Biochemist: The target is a DRBM domain-containing protein: MDVVELMEWLAERGCSVVFKADGERAQGRRWMVIVTGGALGAEGFFRADLSSAEACVEAALEHLAKQQISPFT

The starting nanobody, numbered sequentially, is: QLQLQESGPGLVKPSETLSLTCTVSGGPLLIEGYFWGWIRQPPGKGLEWIGDIDHSGEPQYNPSLENRVTISVDTSKNQFSLKLSSVTAADTAVYYCARFKKERGLITNDGVRGQGTLVTVSS

Computed backbone of the complex, before any changes:
Amino acid sequence: MDVVELMEWLAERGCSVVFKADGERAQGRRWMVIVTGGALGAEGFFRADLSSAEACVEAALEHLAKQQISPFT
Amino acid sequence: QLQLQESGPGLVKPSETLSLTCTVSGGPLLIEGYFWGWIRQPPGKGLEWIGDIDHSGEPQYNPSLENRVTISVDTSKNQFSLKLSSVTAADTAVYYCARFKKERGLITNDGVRGQGTLVTVSS
Repeated sequence: MDVVELMEWLAERGCSVVFKADGERAQGRRWMVIVTGGALGAEGFFRADLSSAEACVEAALEHLAKQQISPFT
Repeated sequence: QLQLQESGPGLVKPSETLSLTCTVSGGPLLIEGYFWGWIRQPPGKGLEWIGDIDHSGEPQYNPSLENRVTISVDTSKNQFSLKLSSVTAADTAVYYCARFKKERGLITNDGVRGQGTLVTVSS
């Protein structure tokens, strides 16, 4: 599952989703993901700063699985 | 035991700066693995993460707001603050200060936040 597919899946479930690459940041923190609301619940929130878009997608999917919210059903 | 309390003006004029302070009691601010931040909820809409600041004093901001936002810490008062410049009616929301926790590279709610304060942007 790539960034676009994940963003679309989360948006369909009412979440706000941001991905950003920032070339001014250190390589290990260049990518940012932020997800709020929707299927995460009223207080639902997670974010990460990681080295790649794939790492951000993997971190998001792992968290969603722990919340019993997963695109792989 | 750990408590967060927002304070600041509830009414701000358009184009001015929204300024809020969060006072933390029951624990120190700058602890590795914890982030102190601001979230908001506009009327009838979902939560929006504004930004947070880590134990080293490094802030991170929502890209949609980063040109207008400053988050800072005053350890002598055990407080952290939000300034949002050039406000419009779209910035009307309930503002919450919160603590987040980092685990395995992921930063999430750790269940600690203030009661929230309504800030209205109106002429």

Structural biologist: All structures and binding outcomes here are computed predictions, untested by experiment.

Biochemist: Should I prioritize I107→V in the binder?

Structural biologist: No particular reason; predicted binding is about the same. Either CDR3 residue rests against target R47 and shares a backbone-to-backbone hydrogen bond with it, so isoleucine's extra methyl looks dispensable.

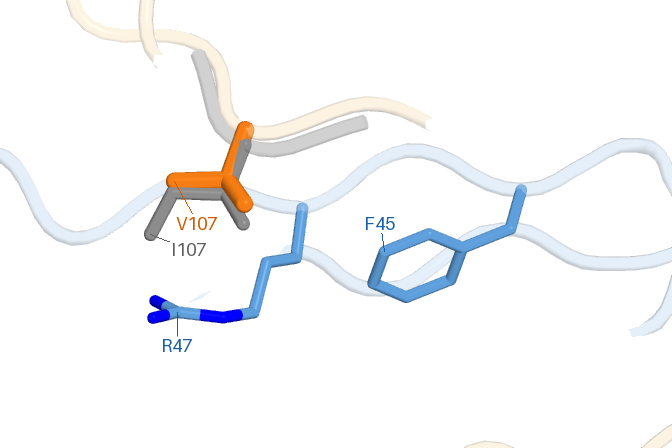
I107→V, with the old side chain gray, the new one orange, and target F45 and R47 blue. Throughout, dashed lines are the polar contacts of just the one model drawn; the text counts only contacts that most of the models share.

Biochemist: Is D52→E predicted to improve on the starting design?

Structural biologist: No, it is a large step backward. D52 in CDR2 forms a salt bridge with target R47, whereas the variant cannot be placed reliably. Glutamate keeps the charge, so its extra length may fit poorly among these neighbors.

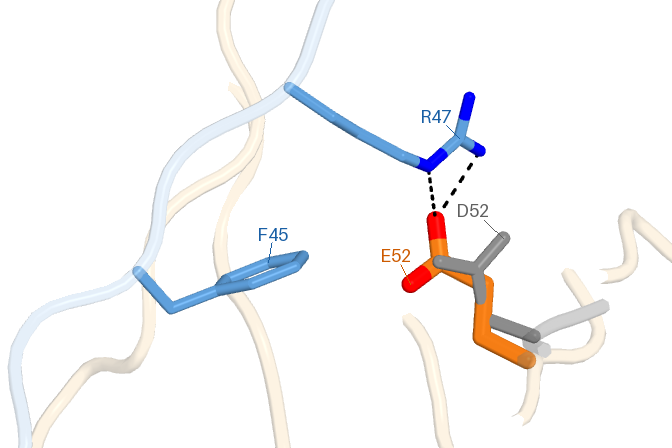
D52→E beside target F45 and R47.

Biochemist: Does I107→Q + T108→L push affinity up or down?

Structural biologist: Sharply down, in the prediction. The original CDR3 pair contacts target R47 and F46, respectively. No dependable complex emerges afterward, and either replacement could be responsible.

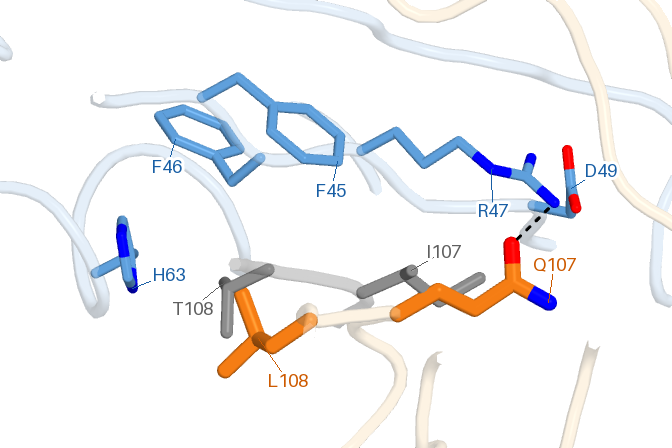
I107→Q + T108→L with target F46, R47 and H63.

Biochemist: With R104→G + L106→Q, should we expect improvement?

Structural biologist: No, expect a steep decline. In CDR3, R104 pairs with target E62, though near the like-charged K66, while L106 lies against target F46 and H63. The variant's placement is uncertain; losing both a charge and a hydrophobic side chain may unsettle the loop.

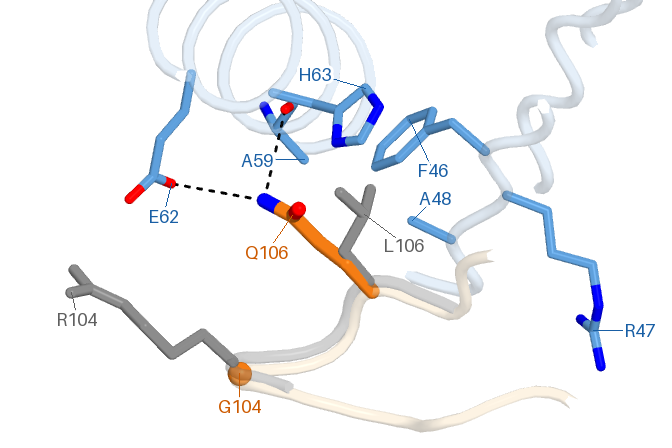
R104→G + L106→Q with target F46, E62 and H63.

Biochemist: Does N109→W leave affinity intact?

Structural biologist: Predicted affinity actually increases, making this the current lead. This CDR3 position gives up a hydrogen bond to target E43's backbone and now packs against E43 as well as F45. The broad ring probably buries more surface. Binder T108 also shifts from target F46 to H63.

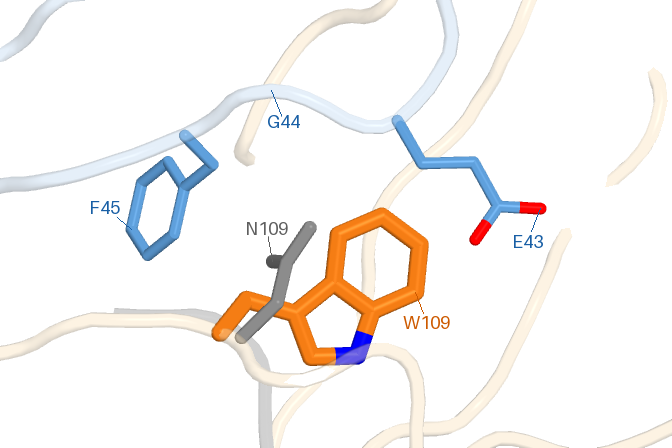
N109→W beside target E43, G44 and F45.

Biochemist: How would you describe the impact of F100→T + G111→R?

Structural biologist: Strongly negative, as modelled. In CDR3, F100 sits against target F45, which threonine hardly reaches. G111 only grazes target E43, and arginine finds no lasting partner. I suspect the lost aromatic packing, though the two effects aren't separated.

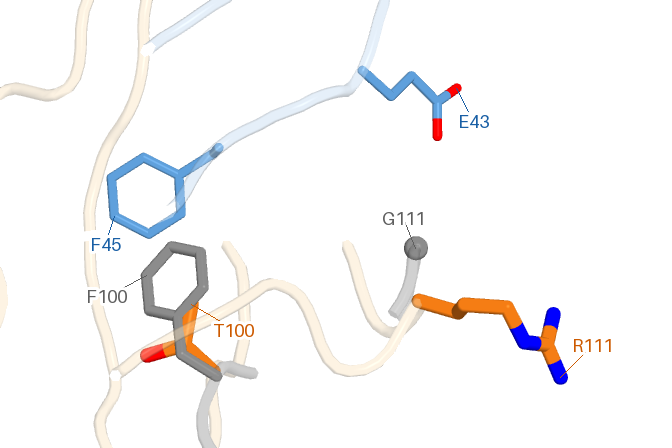
F100→T + G111→R with target E43 and F45.

Biochemist: Is F35→E + D52→E worth prioritizing?

Structural biologist: Not particularly; predicted binding hardly moves, so the current lead stays. F35 in CDR1 only brushes target R47, whereas both glutamates form salt bridges with it. Since D52→E alone does badly in the starting design, E35 may compensate.

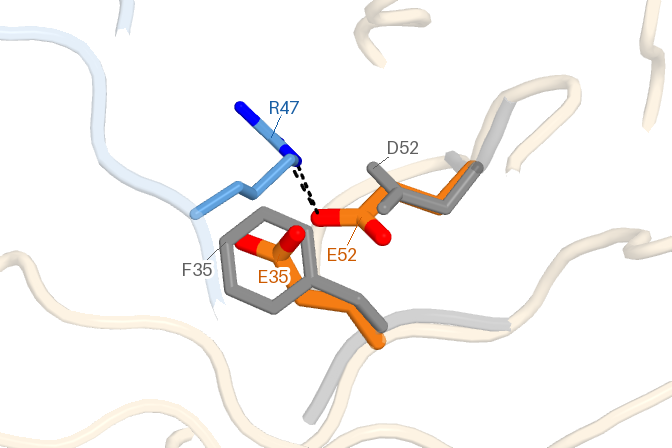
F35→E + D52→E around target R47.

Biochemist: Is Q60→T + W109→Y predicted to beat the current lead?

Structural biologist: Yes, an improvement, and both carry forward. In CDR2, threonine keeps glutamine's hydrogen bond to target R29 and its packing against R47, but loses the bond to R25. Tyrosine still covers target E43 and F45. These contacts don't explain the gain.

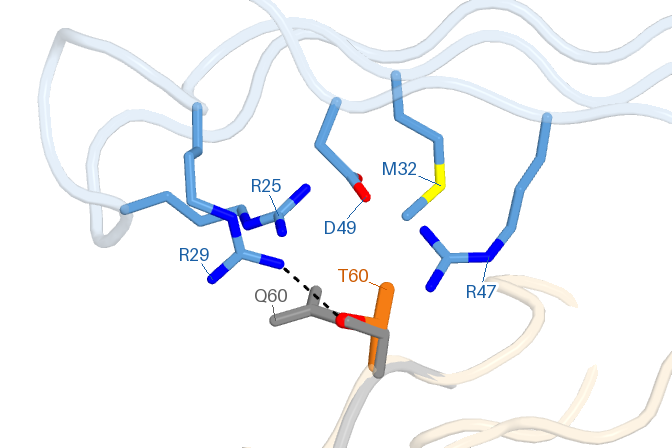
Q60→T with target R25, R29 and R47.

Biochemist: Which way does F100→V push affinity?

Structural biologist: Far down, by prediction. Valine scarcely reaches target F45, where phenylalanine packs. With only one replacement involved, this suggests that hydrophobicity is insufficient without the ring's reach and flat face.

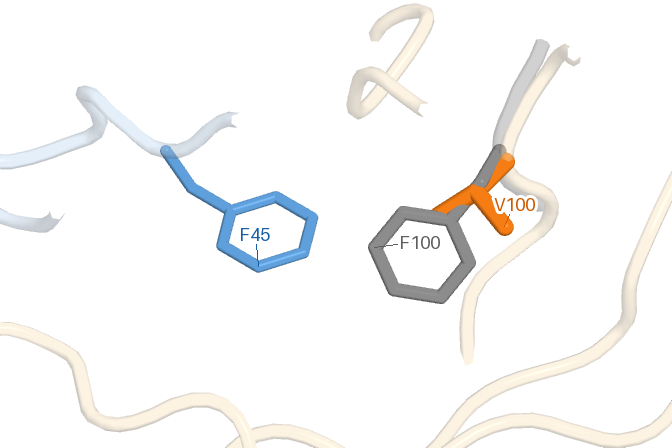
F100→V beside target F45.

Biochemist: If we introduce T60→L + Y109→K, should the binder improve?

Structural biologist: No, expect a large decline, with no trustworthy binding geometry. Leucine cannot supply threonine's hydrogen bond to target R29, and lysine has no ring for target F45. Either loss might matter.

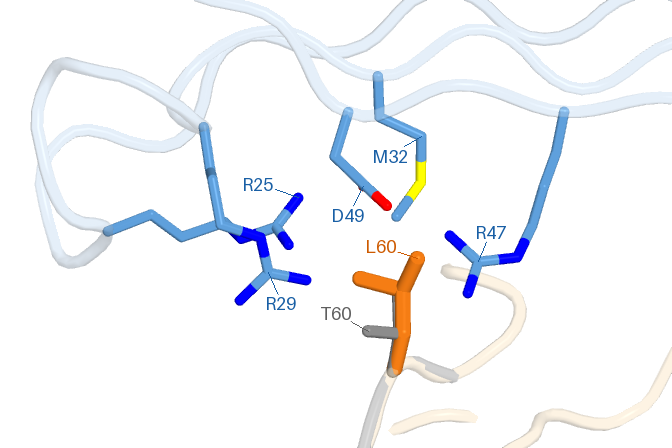
T60→L overlaid on the earlier design's pose, with target R25, R29 and R47.

Biochemist: Does F100→I + I107→D preserve affinity?

Structural biologist: No, predicted affinity drops heavily, and the complex is poorly defined. The pair removes the ring against target F45 and the hydrophobic contact with target R47. Offering that arginine an acid evidently isn't enough here.

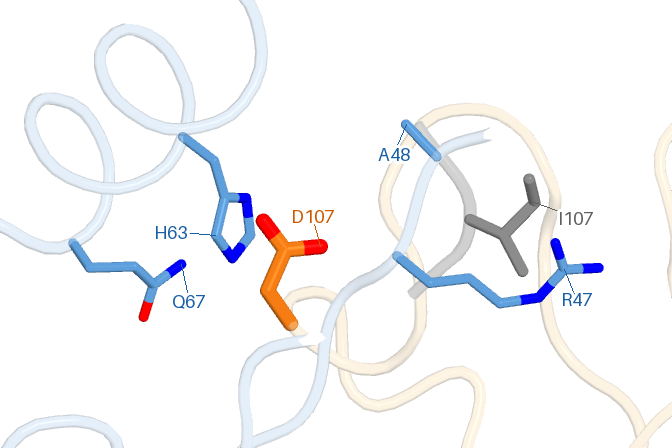
I107→D overlaid on the earlier design's pose, with target R47, A48 and H63.

Biochemist: What impact does Y61→D + L106→N have?

Structural biologist: A very negative one, the prediction says. Y61 in CDR2 skims target M32, while aspartate makes no consistent contact. L106 touches target F46, A59 and H63; asparagine retains only F46. A polar amide may suit that patch poorly, though Y61→D could contribute.

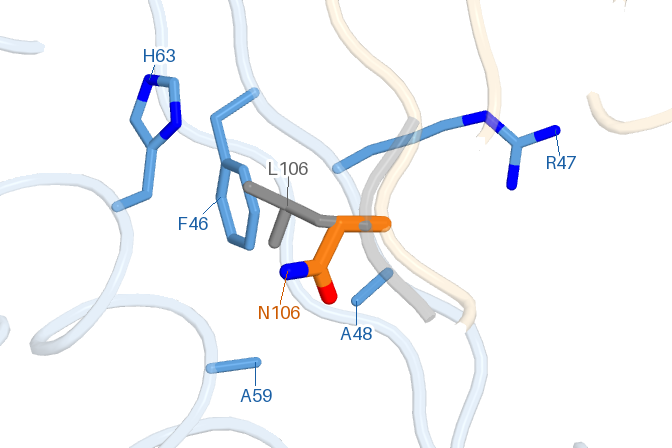
L106→N with target F46, A59 and H63.

Biochemist: Should P28→S + I107→V be a priority?

Structural biologist: No particular reason; computed binding is similar, and neither is adopted. Neither proline nor serine at this CDR1 position engages the target steadily, and valine keeps both interactions with target R47.

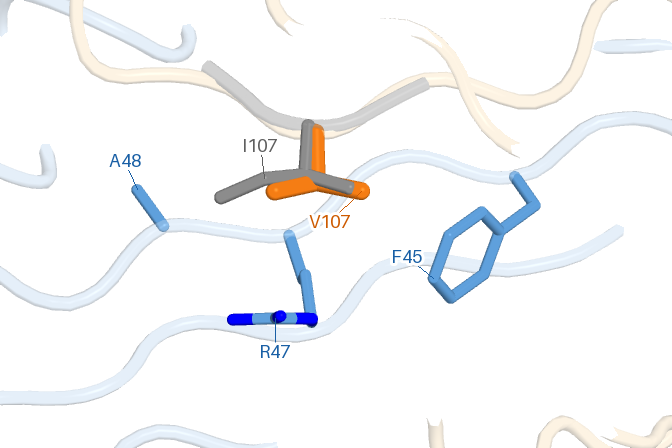
I107→V with target F45, R47 and A48.

Biochemist: Is T60→Q + I107→V an improvement on the current lead?

Structural biologist: No, a predicted step backward. Glutamine hydrogen-bonds to target R25 instead of R29, while both positions still contact target R47. The compact threonine may fit better among these arginines.

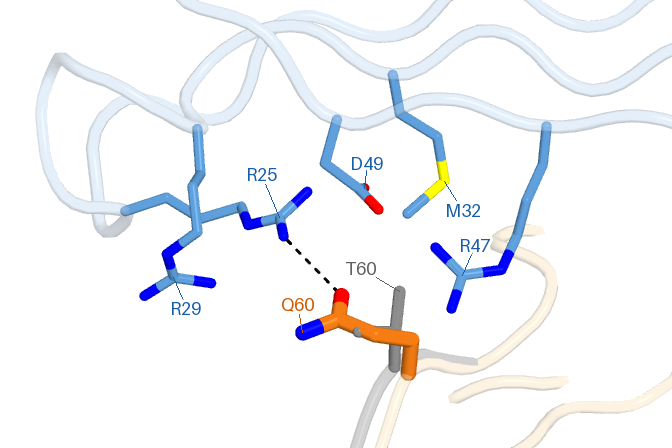
T60→Q with target R25, R29 and R47.

Biochemist: Does I107→V alone move the current lead's affinity up or down?

Structural biologist: Neither, as modelled. The backbone bond and packing with target R47 persist, which points to T60→Q as the previous design's liability.

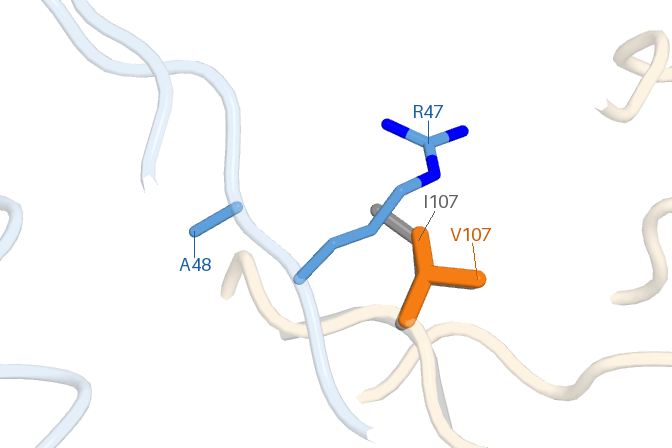
I107→V beside target R47 and A48.

Biochemist: Should we expect improvement from F35→V + I107→V?

Structural biologist: Yes, improvement is expected, and this becomes the current lead. Binder position 35 loses its faint contact with target R47, position 107 keeps its interactions, and T108 regains target H63. Since I107→V alone is neutral, F35→V seems to make the difference, perhaps indirectly by letting nearby loops settle.

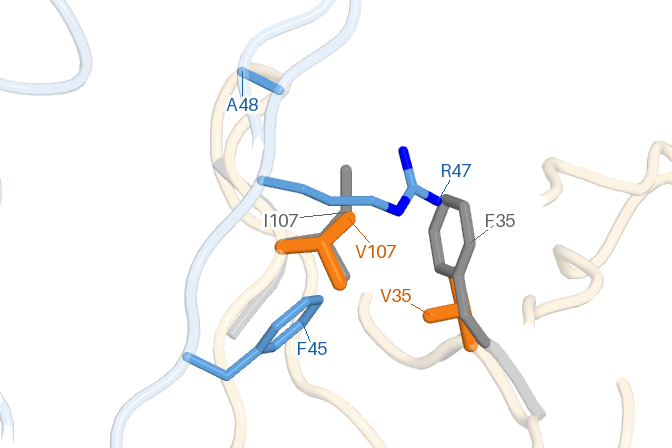
F35→V + I107→V with target F45, R47 and A48.

Biochemist: Does Y109→W leave affinity intact?

Structural biologist: Yes, predicted affinity holds, and tyrosine stays. Either ring covers target E43 and F45, suggesting that the earlier gain from Q60→T + W109→Y owes more to threonine.

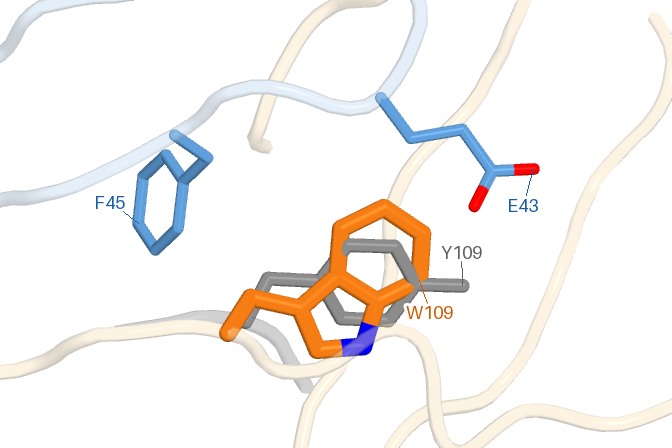
Y109→W beside target E43 and F45.

Biochemist: How would you describe the impact of D52→Y + T60→Q?

Structural biologist: Strongly negative, by prediction. Tyrosine touches target R47 but cannot replace the salt bridge, and binder V107 stops packing there. Glutamine adds hydrogen bonds to target R25 and R47, apparently too little compensation. The lost charge probably matters, although T60→Q is already suspect.

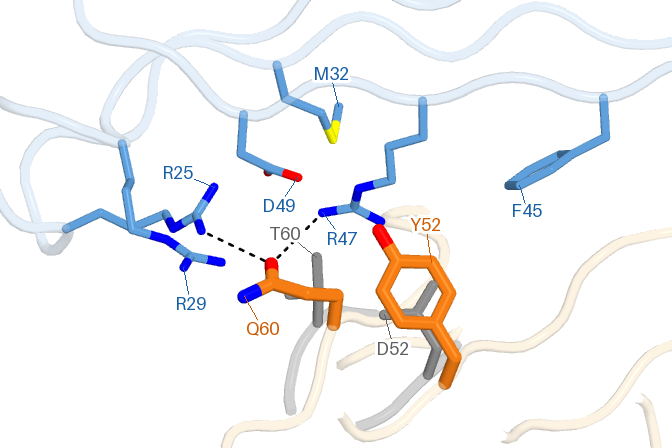
D52→Y + T60→Q with target R25, R29 and R47.

Biochemist: Which design is best overall?

Structural biologist: The one carrying F35→V + Q60→T + I107→V + N109→Y, predicted to bind far better than the start: QLQLQESGPGLVKPSETLSLTCTVSGGPLLIEGYVWGWIRQPPGKGLEWIGDIDHSGEPTYNPSLENRVTISVDTSKNQFSLKLSSVTAADTAVYYCARFKKERGLVTYDGVRGQGTLVTVSS

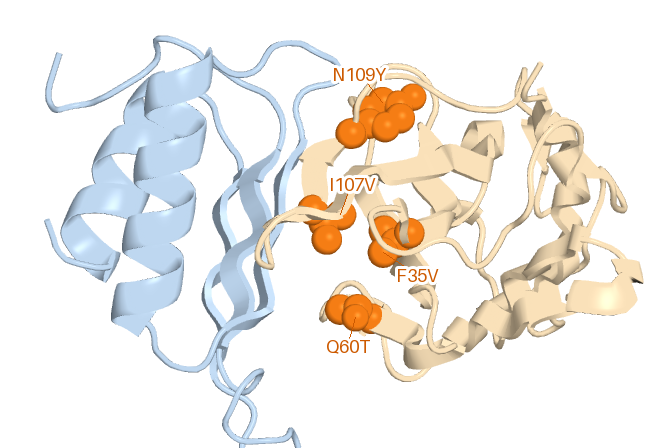
The final complex, with the target pale blue, the binder pale orange and the changed side chains as orange spheres.

Biochemist: What does this target want from a binder?

Structural biologist: The predictions favor covering the target strand from F45 to R47. Target F45 is best served by phenylalanine at binder position 100 and tyrosine or tryptophan at 109. Around target R47, they favor aspartate at 52 for the salt bridge, compact threonine at 60, and valine or isoleucine at 107, whose backbone pairs with the strand. Leucine at 106 covers target F46 and H63, and valine at 35 appears to help indirectly.

Other contacts persist but are never varied: framework W49 packs against target I34, F45 and R47, while binder E58, E66 and R113 form salt bridges with target R29, K20 and E43, respectively.

The predictions argue against shrinking binder F100, lengthening D52 on its own, or restoring glutamine at 60. Designs that remove the acid at 52, put polar residues at 106 or 107, or place lysine at 109 also fare badly, though that evidence comes only from paired replacements.